# Editing a nanobody against a DUF695 protein

A surface that mixes charged and oily side chains poses a chemical problem. Burying its hydrocarbon can favor binding, but any charge stripped of water needs a new partner. The site studied here, on a DUF695 domain-containing protein from Hyphomicrobiales, was such a surface, with acidic and basic residues among the aromatic rings of its helices and neighboring strands and loops. Every structure and outcome below came from computation, and no binding was measured.

Target sequence: MRRKGELSRAAIDHGWPFQVALPTEDERGERLRFDRDAERFCRGLHLSLAPRQHHVCRDDKWWTIYCFAEAEHAERFRKAFDGVPFDPRERGKGRSWMKWEASPKHRGP

Starting nanobody sequence: EVQLVESGGGLVQAGESLRLSCAASGSLSSSATLGWYRQPPGKQREGVAAIYAAGYTSYAESVKGRFAISKANAKNTVYLQMNSLRPEDTAVYYCKVRNNQQFYWGQGTQVTVSS

Residues are numbered sequentially along each chain, not by an antibody scheme. In the starting model, the nanobody's CDR2 loop lay against the target's helices around Asp37 and Ala80. CDR1 touched target Asp82, and CDR3 reached from there to Pro23, Glu25 and Glu30. Each mutant was made from the best design so far and compared with it.

## Y52L

Y52L was predicted to be very harmful. The binder's Tyr52, in CDR2, had rested against target Phe34, Asp37 and Phe81 and hydrogen-bonded to Asp37. Leucine kept the hydrophobic character but had neither ring nor hydroxyl, so it probably could not serve both the aromatic and the acidic neighbors. The mutant could not be placed reliably on the target.

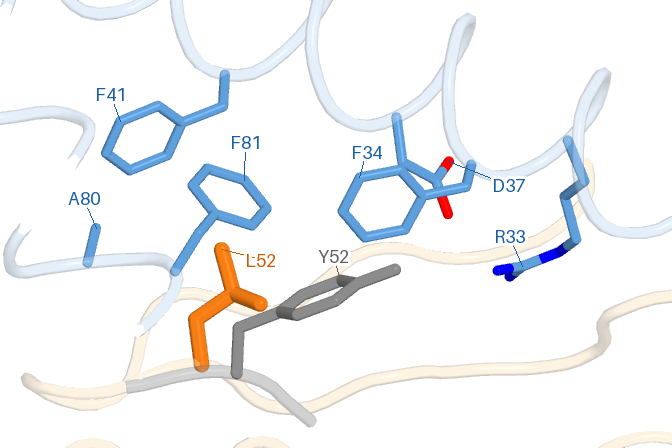
Y52L near target Phe34, Asp37 and Phe81, with the old side chain gray, the new one orange and target residues blue. Each close-up shows one of several predicted models, with close polar atoms joined by dashes; the text counts only contacts that most of the models share.

## A53I

A53I was expected to hurt. Ala53, also in CDR2, had sat against Ala80 on a target helix. With isoleucine, the binding orientation became uncertain, perhaps because a bulky, branched side chain did not fit such a close approach.

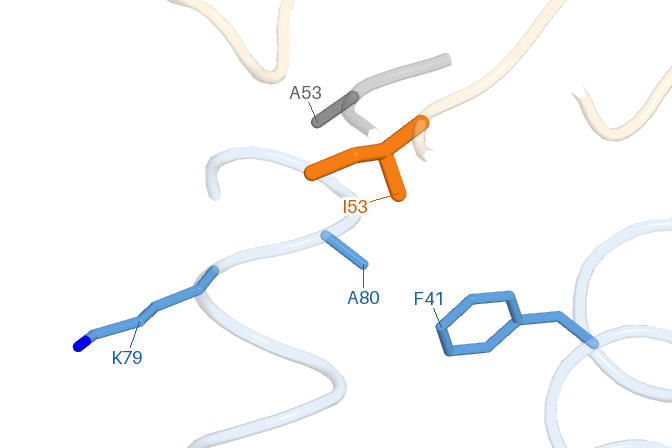
A53I beside target Phe41, Lys79 and Ala80.

## S31L

S31L was predicted to be harmless, though no improvement. Ser31 in CDR1 had touched and hydrogen-bonded to target Asp82, and leucine kept only the touch. The binder's Gln101 gained a hydrogen bond to the same aspartate, which may have compensated. The starting design stayed in place.

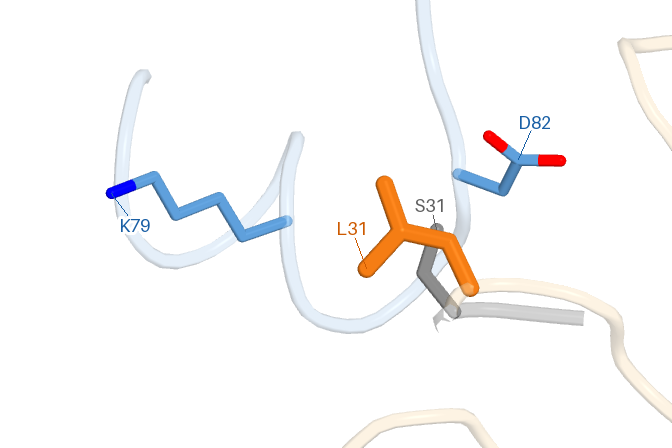
S31L beside target Lys79 and Asp82.

## Y52H

Y52H was expected to hurt badly, and no dependable complex emerged. Histidine is aromatic and can donate a hydrogen bond, but it is shorter and more polar than tyrosine. It may have been unable to cover target Phe34 and Phe81 while also reaching Asp37.

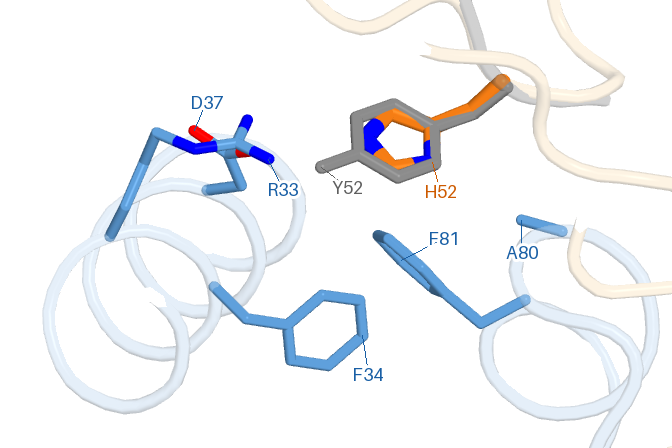
Y52H with target Phe34, Asp37 and Phe81.

## Y52W/T57N

The pair Y52W/T57N was predicted to be very harmful. Tryptophan replaced the tyrosine with a broader ring system lacking a hydroxyl, while asparagine replaced a CDR2 threonine that had only grazed target Arg40. The model gave no trustworthy placement. Losing Tyr52 was the likelier cause, given the earlier mutants, but the edits were not separated.

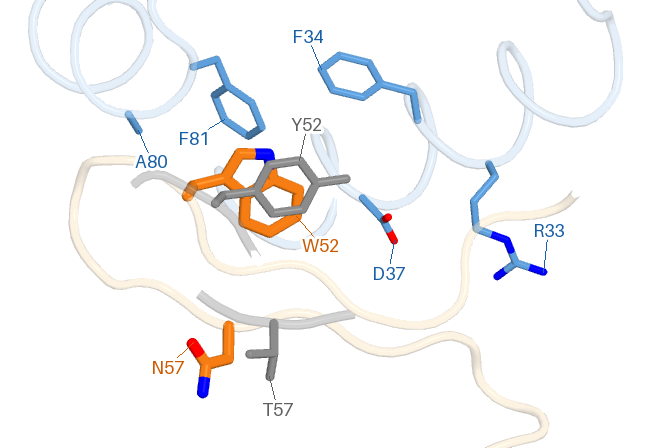
Y52W/T57N, shown with target Phe34, Asp37 and Phe81.

## F103I

F103I was predicted to be harmful. Phe103 in CDR3 had lain against target Pro23 and Glu25, whereas isoleucine made no lasting contact. The binder's Arg98 also lost its hydrogen bond to the backbone of target Phe81 and gained a salt bridge to Glu25. In this design, the ring may have helped hold CDR3 in position.

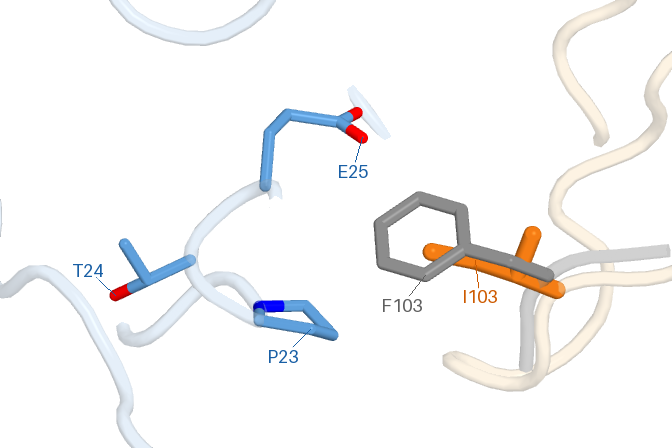
F103I near target Pro23, Thr24 and Glu25.

## T57S/S58L

Together, T57S/S58L were expected to hurt severely. The first edit removed a methyl group from a residue at the fringe of target Arg40. The second removed the CDR2 hydroxyl that had hydrogen-bonded to target Asp37. Hydrocarbon beside that carboxylate was a plausible problem, but with both edits present and no reliable complex, the cause stayed unproven.

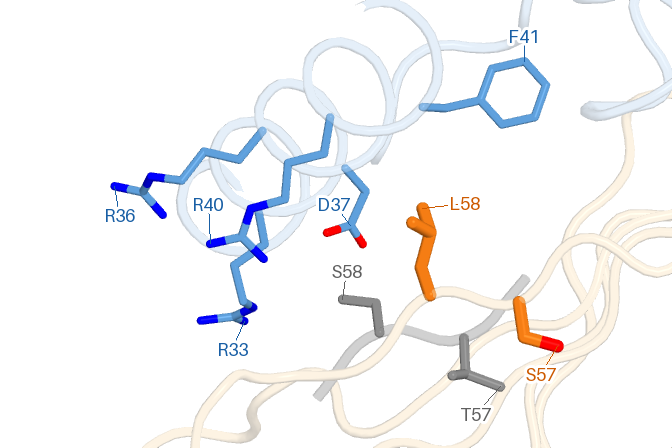
T57S/S58L near target Arg33, Asp37 and Arg40.

## R98F

R98F was predicted to be very harmful. Arg98 in CDR3 had leaned on target Pro23 and hydrogen-bonded to the backbone of Phe81. Phenylalanine can pack against proline, but its side chain donates no hydrogen bond and offers no positive charge to the nearby acids. Those losses may explain why the mutant found no convincing orientation.

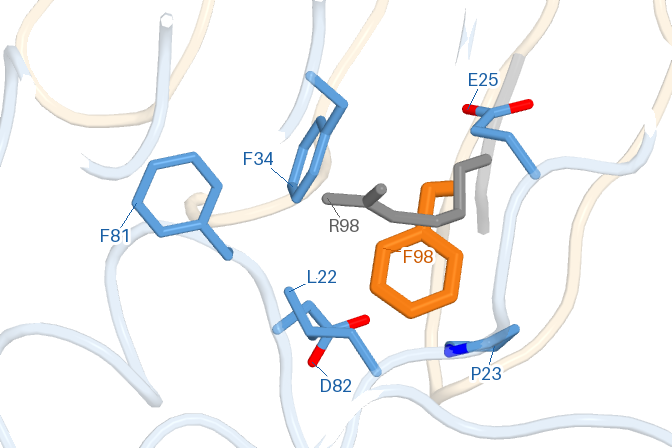
R98F among target Pro23, Glu25, Phe81 and Asp82.

## A50W/Y59W

A50W/Y59W was expected to be harmless but brought no gain, and it was not kept. In CDR2, Trp50 lay against target Arg33, which alanine had hardly reached, while position 59 stayed clear of the target. At target Glu30, a salt bridge from the binder's Lys96 gave way to a hydrogen bond from framework Tyr37. Gains and losses may have cancelled.

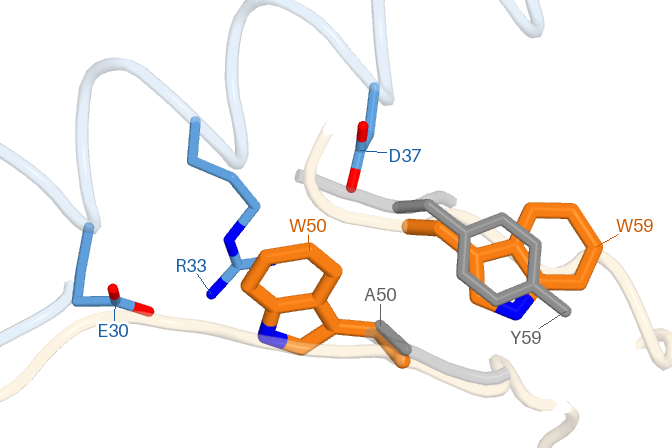
A50W/Y59W with target Glu30, Arg33 and Asp37.

## Y56F

Y56F was predicted to be helpful. Tyr56 in CDR2 had contacted target Arg40 and Phe41 and hydrogen-bonded to the arginine. Phenylalanine gave up that bond, kept the packing and extended it to target Asp37. The ring apparently mattered more than the hydroxyl, as can happen when water is an equally good hydrogen-bond partner. This mutant became the best design so far.

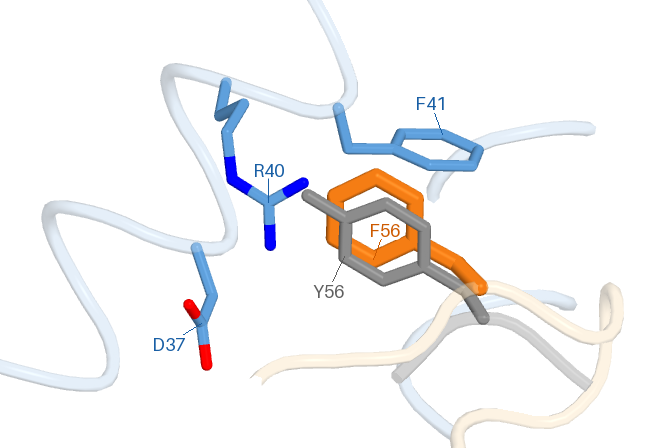
Y56F against target Asp37, Arg40 and Phe41.

## Y52W/S58I

Y52W/S58I was expected to hurt greatly. Both of the replaced CDR2 residues had offered hydroxyls to target Asp37, and Tyr52 had also covered Phe34 and Phe81. The larger replacements may have crowded the aspartate while depriving it of partners. No credible binding geometry was found, and neither edit could be blamed alone.

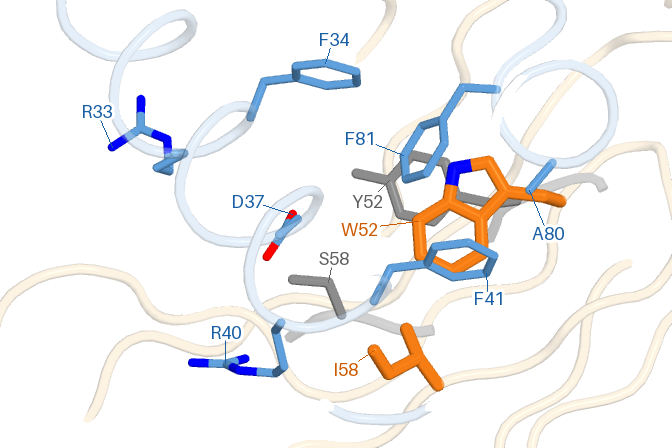
Y52W/S58I around target Phe34, Asp37, Arg40 and Phe81.

## S31I/F56H

The combination S31I/F56H was predicted to be very harmful, and it left the complex poorly defined. In the best design so far, Ser31 had touched target Asp82 and hydrogen-bonded to the backbone of Lys79, a bond isoleucine's side chain cannot make. Histidine put a smaller, more polar ring where Phe56 had met target Asp37, Arg40 and Phe41. Leucine's earlier tolerance at 31 cast suspicion on the histidine, although isoleucine branches closer to the backbone and could also have interfered.

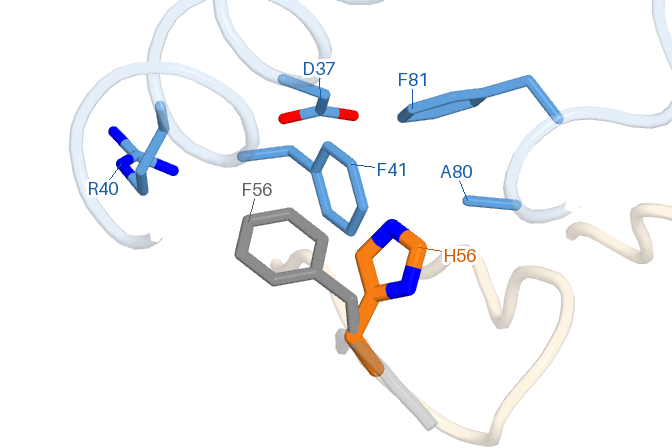
F56H near target Asp37, Arg40 and Phe41.

## N100G/F103P

N100G/F103P was expected to do serious harm. The backbone of Asn100 had hydrogen-bonded to target Asp82, which glycine only brushed, and Pro103 lost the ring's contacts with target Pro23 and Glu25. The binder's Arg98 and Gln101 also lost hydrogen bonds to the target backbone. Flexible glycine and restrictive proline may have reshaped CDR3, though their separate effects were unknown.

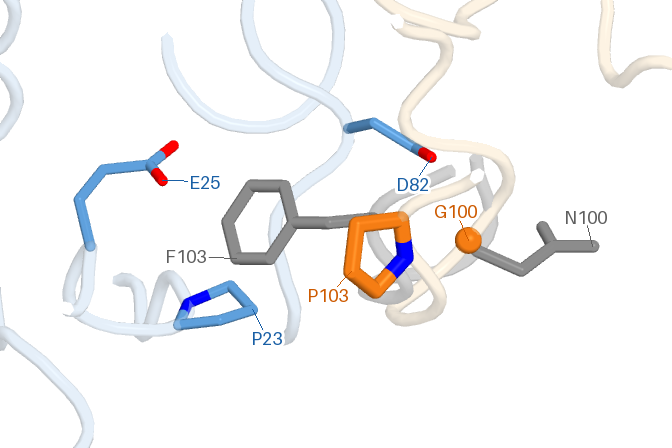
N100G/F103P with target Pro23, Glu25 and Asp82.

## A53G/A54L

A53G/A54L was predicted to be very helpful. Gly53 gave up alanine's packing against target Ala80 but kept the backbone-to-backbone hydrogen bond with it. Ala54 had made no steady contact, whereas Leu54 reached target Arg76, Lys79 and Ala80. Arginine and lysine have long hydrocarbon stems that suit a leucine, and glycine may have let CDR2 settle against them. The credit belonged to the pair, and both edits were carried forward.

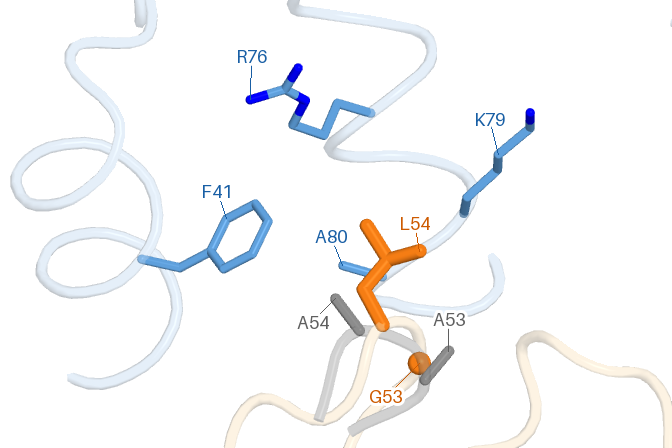
A53G/A54L beside target Arg76, Lys79 and Ala80.

## F103I on Y56F/A53G/A54L

In this background, F103I was predicted to be harmless. Isoleucine again lost the contacts with target Pro23 and Glu25, and the binder's Arg98 also left Pro23. These contacts did not explain why the edit now cost so little; possibly the remodelled CDR2 made the ring less necessary. With nothing gained, Phe103 was retained.

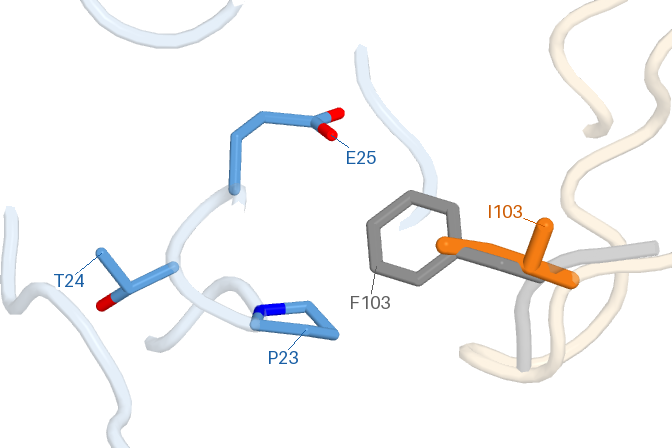
F103I alongside target Pro23, Thr24 and Glu25.

## S58Y

S58Y was expected to hurt badly. Tyrosine lay against target Asp37 and Arg40 but did not reproduce serine's hydrogen bond to Asp37. Farther away, the binder's Ser31 lost its hold on target Lys79, and Leu54 left Arg76. The large ring probably shifted the nanobody. This single edit suggested that position 58 needed a small polar residue, consistent with the mutants carrying leucine or isoleucine there.

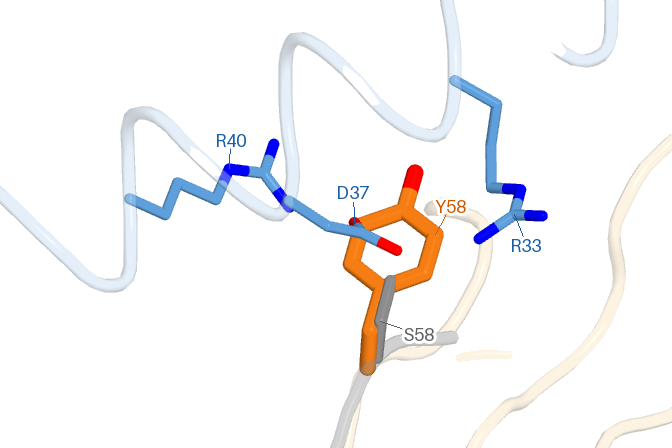
S58Y near target Arg33, Asp37 and Arg40.

## T33I/F103S

T33I/F103S was predicted to be helpful. Thr33 in CDR1 had only skimmed target Ala80 and Phe81, while isoleucine packed against Phe81 and Asp82. Ser103 gave up the contacts with target Pro23 and Glu25, and the binder's Arg98 lost its hydrogen bond to the Phe81 backbone. Added hydrophobic contact at 33 was the likelier source of the gain, but it was not isolated. Both edits entered the best design so far.

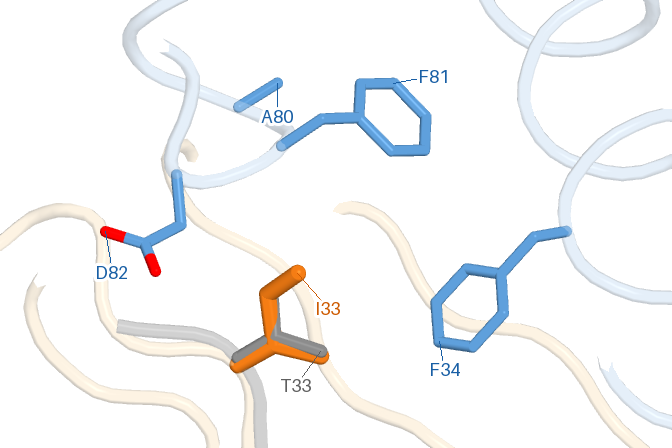
T33I with target Phe34, Ala80, Phe81 and Asp82.

## Y52R/S58L

Y52R/S58L was predicted to be very harmful, with no reliable docking arrangement. Arginine might in principle have paired with target Asp37, but it could hardly reproduce tyrosine's fit against Phe34 and Phe81. Leucine simultaneously removed the other hydroxyl bonded to Asp37. Either loss could have been enough.

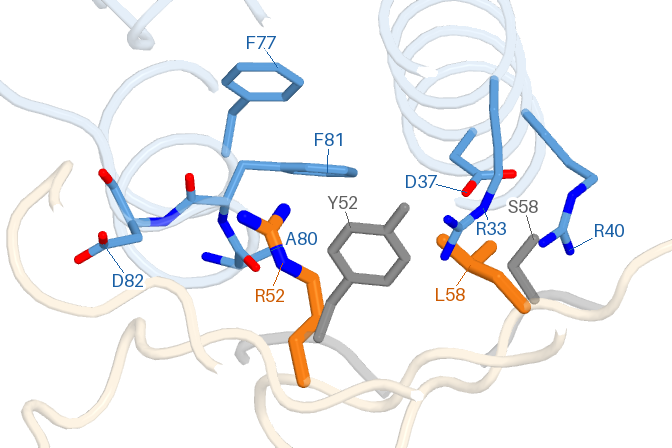
Y52R/S58L laid onto the earlier design's pose, with target Asp37, Arg40 and Phe81.

## I33T/G53A

The double reversion I33T/G53A was expected to hurt, and it was not kept. Threonine once more made only glancing contact with target Ala80 and Phe81. Ala53 kept the backbone hydrogen bond and regained its packing against target Ala80, but the binder's Leu54 lost contact with target Lys79. This supported a role for Ile33, Gly53 or both, without dividing the credit.

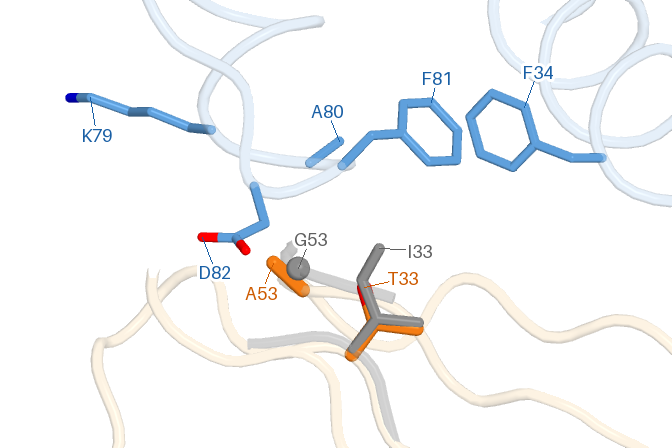
I33T/G53A near target Lys79, Ala80, Phe81 and Asp82.

## The final design

The best design overall carried T33I/A53G/A54L/Y56F/F103S. It was predicted to be far better than the starting nanobody, and its interface was modelled with confidence.

Final sequence: EVQLVESGGGLVQAGESLRLSCAASGSLSSSAILGWYRQPPGKQREGVAAIYGLGFTSYAESVKGRFAISKANAKNTVYLQMNSLRPEDTAVYYCKVRNNQQSYWGQGTQVTVSS

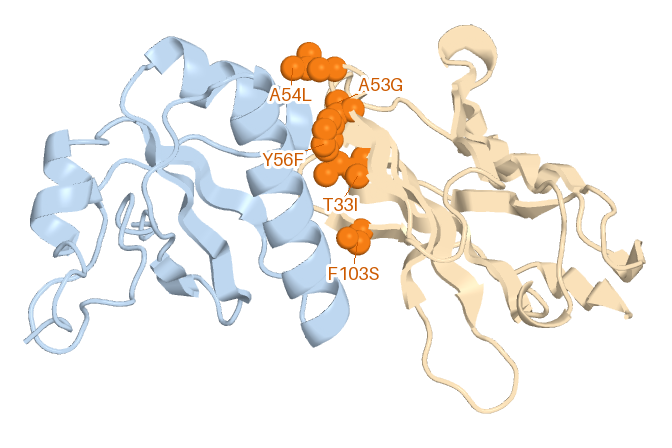
The whole final complex, with the target pale blue, the binder pale orange and side chains that differ from the start as orange spheres.

## What this target wants from a binder

The predictions favored a CDR2 that met target Asp37 with hydroxyls from Tyr52 and Ser58, while the tyrosine ring covered target Phe34 and Phe81. Every mutant that changed either binder residue fared far worse.

Around that core, they favored hydrophobic side chains: Phe56 against target Arg40 and Phe41, Leu54 along Arg76 and Lys79, and Ile33 on Phe81. A very small residue at 53 appeared to suit the close backbone approach to target Ala80. Support for positions 33, 53 and 54 came largely from paired edits.

In CDR3, the predictions favored keeping Arg98, which ended up contacting target Pro23 and forming a salt bridge with Glu25. The binder's Lys96 paired with target Glu25 and Glu30, and Gln101 joined packing on Pro23, Trp63 and Val84 with hydrogen bonding to Asp82, though neither was tested by editing. The ring at 103 became dispensable once CDR2 had changed.

The changes to avoid, on these predictions, were replacing Tyr52, adding bulk at 53 or 58, trading Arg98 for a nonpolar ring, and introducing glycine at 100 together with proline at 103.